Varying a helical minibinder against a methyl-accepting chemotaxis protein

Let us begin with a phenylalanine, the only aromatic residue in the site we are looking at. It sits on a long helical surface, among aliphatic side chains, arginines and other polar residues. Our target is a methyl-accepting chemotaxis protein from Rhodospirillales, possibly just one domain of it, and our binder is a 72-residue minibinder with two helices.

Here is the target sequence: MHVSERMAAIRARTQDTIARLDRAFGEIDRNCREIAANSRQLASNAEQIGKVMKRIETGLERYDAHLVSIDGKARDIGHKSRELATIMDDYLSGQTRQRRRNVA

And here is the starting design: DPNLTPFERNAVKTEANKKSLRKILPPVYSIRADAIEPANETGSGEDIADLTSIIALLDTAARAIKKLLALL

Nothing here has been measured; every structure and every outcome is a prediction. At each step we compare a variant with the parent sequence, meaning the best design so far, and you may like to guess each result as we go.

We start with D47S, on the binder's second helix, where the aspartate rests against the target's M7. Given D47S, the model would expect diminished binding. The variant cannot be placed reliably on the target, so we can only infer that serine is too short to cover the methionine. We keep D47.

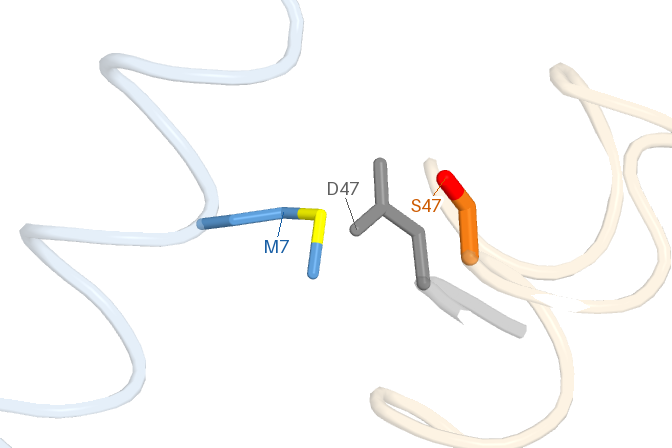
D47S is overlaid on the parent's pose beside target M7, with the old side chain gray, the new one orange and target residues blue. Each close-up shows one of several predicted models, with close polar atoms joined by dashes; the text goes by what most predictions agree on, which may be fewer bonds.

On the first helix we try N10K. This asparagine touches the target's I35 and hydrogen bonds to its N38 and S39. With N10K, the binder is predicted to hold the target less tightly. No dependable structure emerges, but a long, charged lysine probably cannot reproduce the hydrogen bonds of a compact amide. N10 stays.

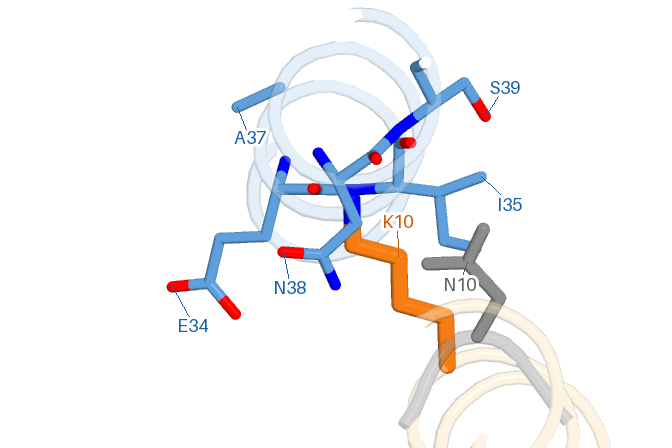
N10K is laid onto the parent's pose near target I35, N38 and S39.

Further along that helix comes I24T, at an isoleucine that lies against the target's L21. The predicted affinity of this variant is far lower than that of the parent sequence, and its placement is uncertain. Threonine keeps the branched shape but is smaller and carries a hydroxyl, which presumably makes it a poor partner for leucine. We set it aside.

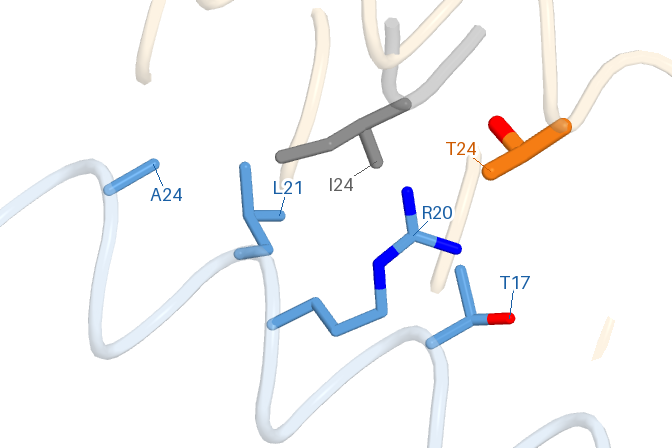
I24T is shown on the parent's pose with target T17, R20, L21 and A24.

Now we take two first-helix mutations together, K13F and D34W. The lysine lies along the target's N31, E34 and I35, forming a salt bridge with E34, while the aspartate pairs with the target's R13. Modelled binding after these mutations is far worse than that of the parent sequence. We have no trustworthy complex to inspect. Trading two charge pairs for bulky rings is a plausible cause, though we cannot divide the blame, and neither mutation is kept.

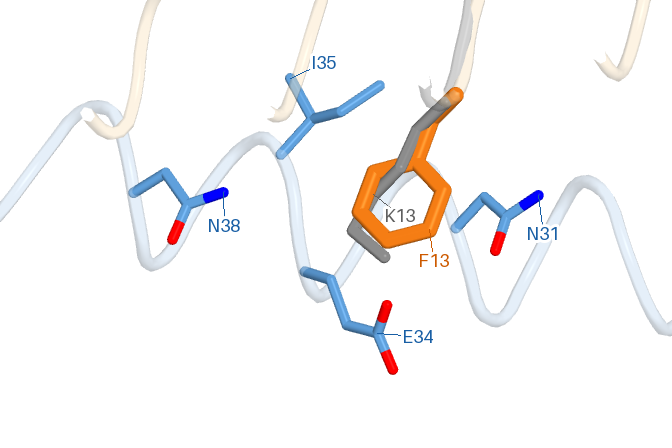
K13F is overlaid on the parent's pose among target N31, E34, I35 and N38.

We return to the binder's contact with target L21, this time with I24R. What this variant does to predicted binding is reduce it sharply, and the model settles on no convincing arrangement. Arginine has plenty of length, so alongside threonine it suggests that the position needs a nonpolar side chain. The isoleucine remains.

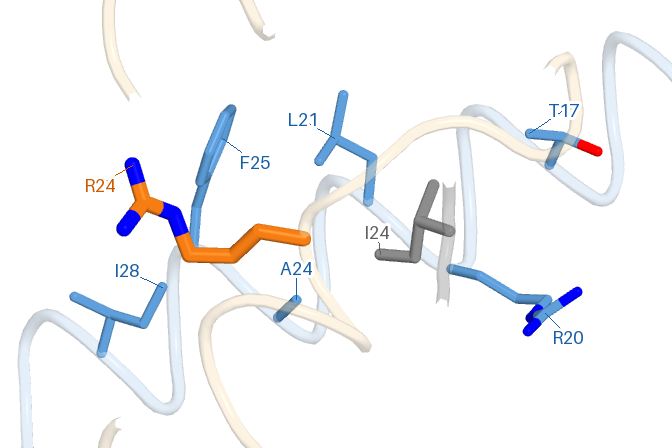
I24R is placed on the parent's pose near target R20, L21, A24 and F25.

The next step combines N10Y with I24E, changing both the asparagine that bonds to target N38 and S39 and the isoleucine that meets target L21. The result is a large loss of predicted affinity, again without a reliable structure. A carboxylate beside leucine would fit what we have seen at binder position 24, but the tyrosine's own effect is unknown. Both are dropped.

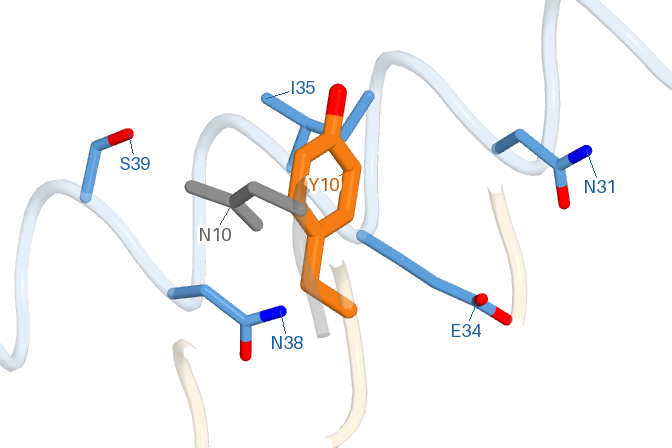
N10Y is laid onto the parent's pose beside target E34, I35, N38 and S39.

Consider K23Y, at a first-helix lysine that only grazes the target's R20. Given this mutation, the model would expect greatly diminished binding. It offers no firm placement for the variant, and so faint a starting contact does not explain the result. We keep the lysine.

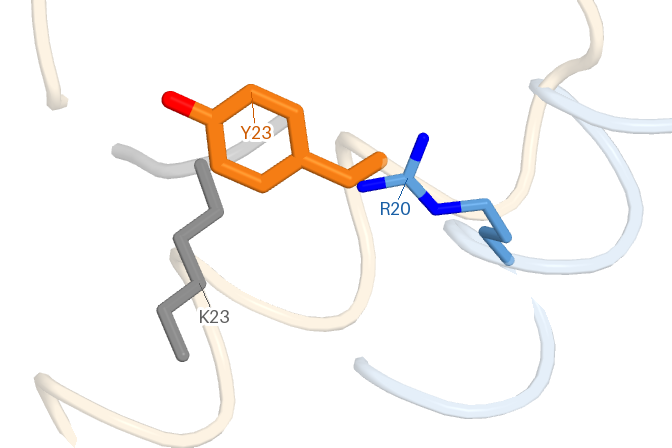
K23Y is shown on the parent's pose next to target R20.

On the second helix we pair I54L with L68M. The isoleucine nestles among the target's I10, R11 and T14, and the leucine meets the target's phenylalanine, F25. With both mutations, the binder appears in the model to bind less tightly, so neither goes forward. The new contacts are uncertain. Since both replacements are hydrophobic, shape is the likelier problem, at either position or both.

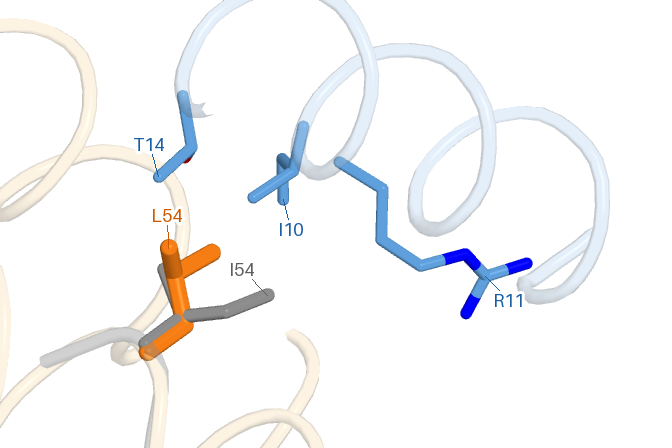
I54L is overlaid on the parent's pose among target I10, R11 and T14.

Back on the first helix, I31R replaces an isoleucine that leans on the target's R13. Computed affinity is far lower than for the parent sequence. There is no credible model of this complex, but putting one positive charge beside another probably exchanges packing for repulsion. I31 stays.

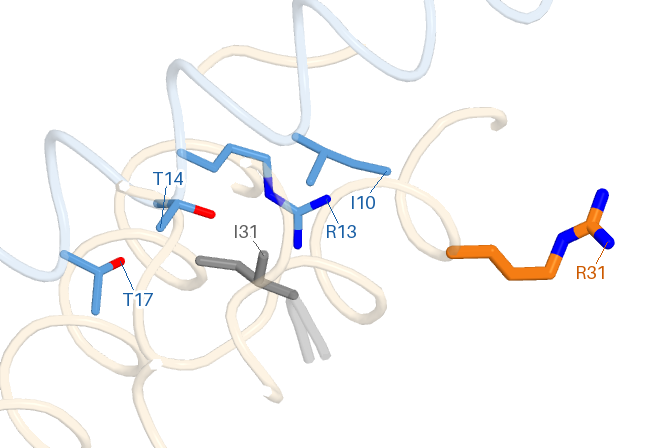
I31R is placed on the parent's pose with target I10, R13, T14 and T17.

Now we try L68A, at the second-helix leucine that contacts target F25. Predicted binding after L68A is better than that of the parent sequence, and this variant becomes the new parent. The alanine still touches F25, the binder's A64 now joins it, and the binder's I24 reaches target R20. Meanwhile binder N10 loses its hydrogen bond to target S39, and binder K13 its contact with target I35. A smaller side chain may let the ring settle closer to the helix, something the methionine we tried earlier would not offer.

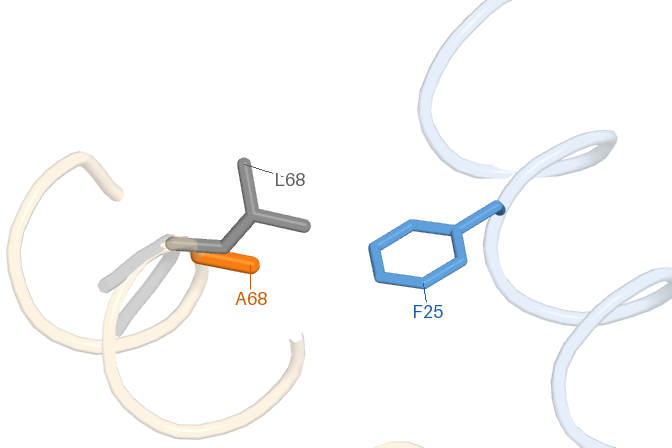
L68A is shown beside target F25.

On that background come L21I and L51K. The binder's L21, on the first helix, touches target I28, and its L51, on the second, covers target M7 and I10. What this pair does to modelled binding is reduce it, so both leucines stay. The isoleucine still meets I28, but the lysine retains only M7. Binder A35 also loses target I10, and binder E41 its salt bridge to target R6, although binder N10 and K13 gain contacts. Those losses suggest that a charge disturbs this hydrophobic patch, but the step does not isolate the lysine.

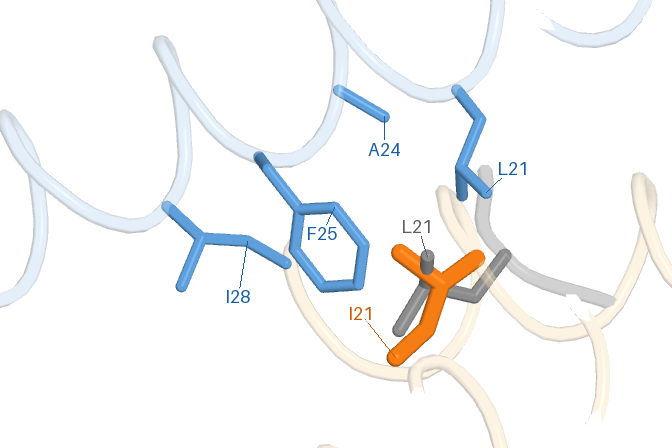
The binder's L21I is shown with target L21, A24, F25 and I28.

Next is P38V, at a proline within the first helix that only brushes the target's R6 and I10. This variant brings a gain in predicted affinity, and we carry it forward with L68A. Valine sits properly against both target residues, and binder D34 now touches I10 too. Fuller packing is a likely reason, and valine also supplies the backbone NH that proline lacks, which may steady the helix.

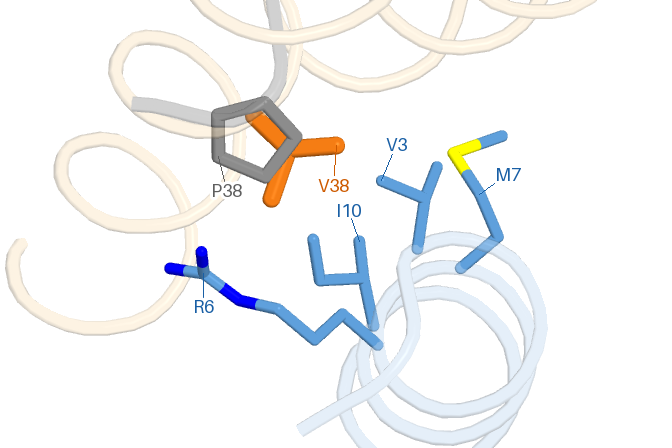
P38V is shown among target V3, R6, M7 and I10.

We turn to I65W, where the second helix contacts the target's L21. Given I65W, the model would expect much weaker binding. The tryptophan gives up L21 and makes only glancing contact with target F25, while binder P6 and K13 pick up contacts at the far end of the interface. The ring is probably too large for the space that isoleucine fills, and we keep I65.

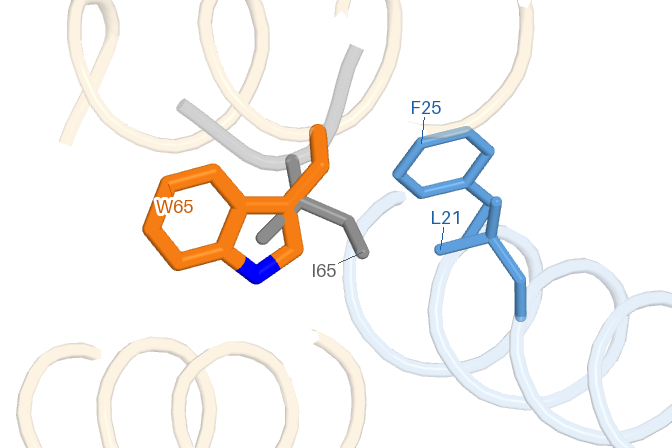
I65W is shown near target L21 and F25.

Along the same helix, L57F changes a leucine that rests on target I18. With L57F, the binder is predicted to bind less tightly, so the parent stands. The phenylalanine reaches the target's T14, I18 and L60, but binder I54 loses its hold on T14. The ring may be crowding its neighbour, which reminds us that touching more residues need not mean fitting better.

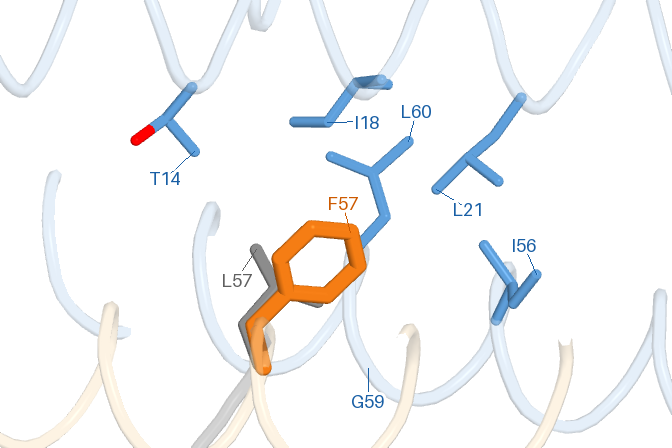
L57F is shown near target T14, I18 and L60, with the parent binder laid onto the variant's pose.

Now take L21E. In the current parent, this binder leucine lies against the target's F25 and I28. The variant's predicted affinity is lower, and we discard it. Glutamate finds no lasting partner on the target, binder I65 loses target L21, and binder A68 loses F25. Distant gains at binder P6 and N10 do not make up for this. A charge here seems to loosen the whole hydrophobic cluster.

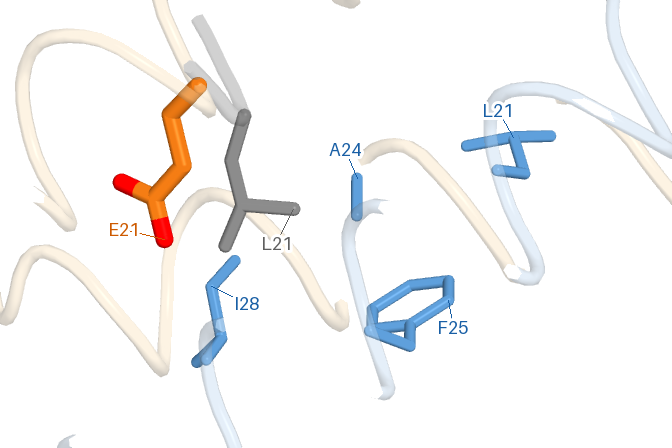
The binder's L21E is shown with target L21, A24, F25 and I28.

We then combine S20E and D50E. The serine, on the first helix, has no consistent target contact, while the aspartate, on the second, pairs with target R11. Computed binding after these mutations is better than that of the parent sequence, and both are adopted. Binder E20 forms a salt bridge with target R20. Binder E50 keeps the bridge to R11 and also lies against that arginine and target M7, and binder N10 gains hydrogen bonds to target N31 and E34. Glutamate's reach plausibly helps at both places, though we cannot credit either alone.

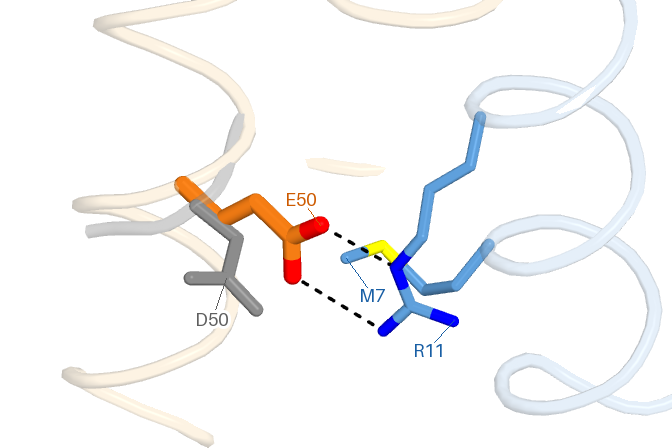
D50E is shown beside target M7 and R11.

With L57I we revisit the second-helix leucine that touches target I18. What this variant does to predicted binding is essentially nothing, so we retain the leucine. Isoleucine keeps the same contact, suggesting that either aliphatic shape fits where the larger ring fits less well.

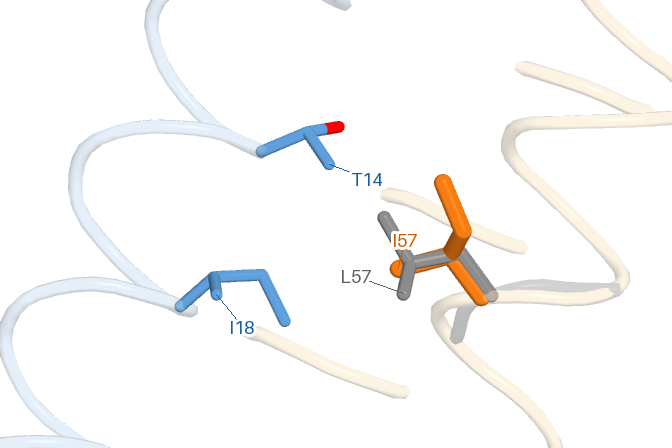
L57I is shown beside target T14 and I18.

The best design overall therefore carries S20E, P38V, D50E and L68A. It is predicted to bind far better than the starting design, and its interface is modelled with confidence.

Here is its sequence: DPNLTPFERNAVKTEANKKELRKILPPVYSIRADAIEVANETGSGEDIAELTSIIALLDTAARAIKKALALL

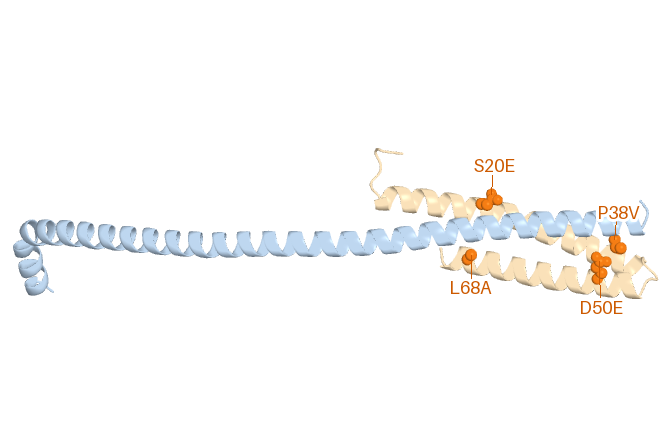
The whole final complex shows the target in pale blue and the binder in pale orange, with the side chains changed by S20E, P38V, D50E and L68A as orange spheres.

So what does this target want? The predictions favor a stripe of medium-sized aliphatic side chains along its hydrophobic face. The binder's V38, L51 and I54 gather around target I10, leucine or isoleucine at binder position 57 meets target I18, the binder's I24 and I65 share target L21, and the binder's own L21 covers target I28. Opposite the target's F25, the preference is for something small, with alanines at binder positions 64 and 68 receiving the ring.

Along that stripe, the favored design answers the target's arginines with acids: binder E37 and E41 for R6, E50 for R11, D34 for R13 and E20 for R20. The binder's I31 gives target R13 a nonpolar surface to lean on. At the polar end, binder N10 supplies hydrogen bonds and binder K13 pairs with target E34.

The predictions argue against polar or charged residues at binder position 24, an acid at 21, a positive charge at 10 or 31, serine in place of the aspartate at 47, and the aromatic rings tried at 23, 57 and 65. They favor modest hydrophobic side chains down the middle, with complementary charges at the edges.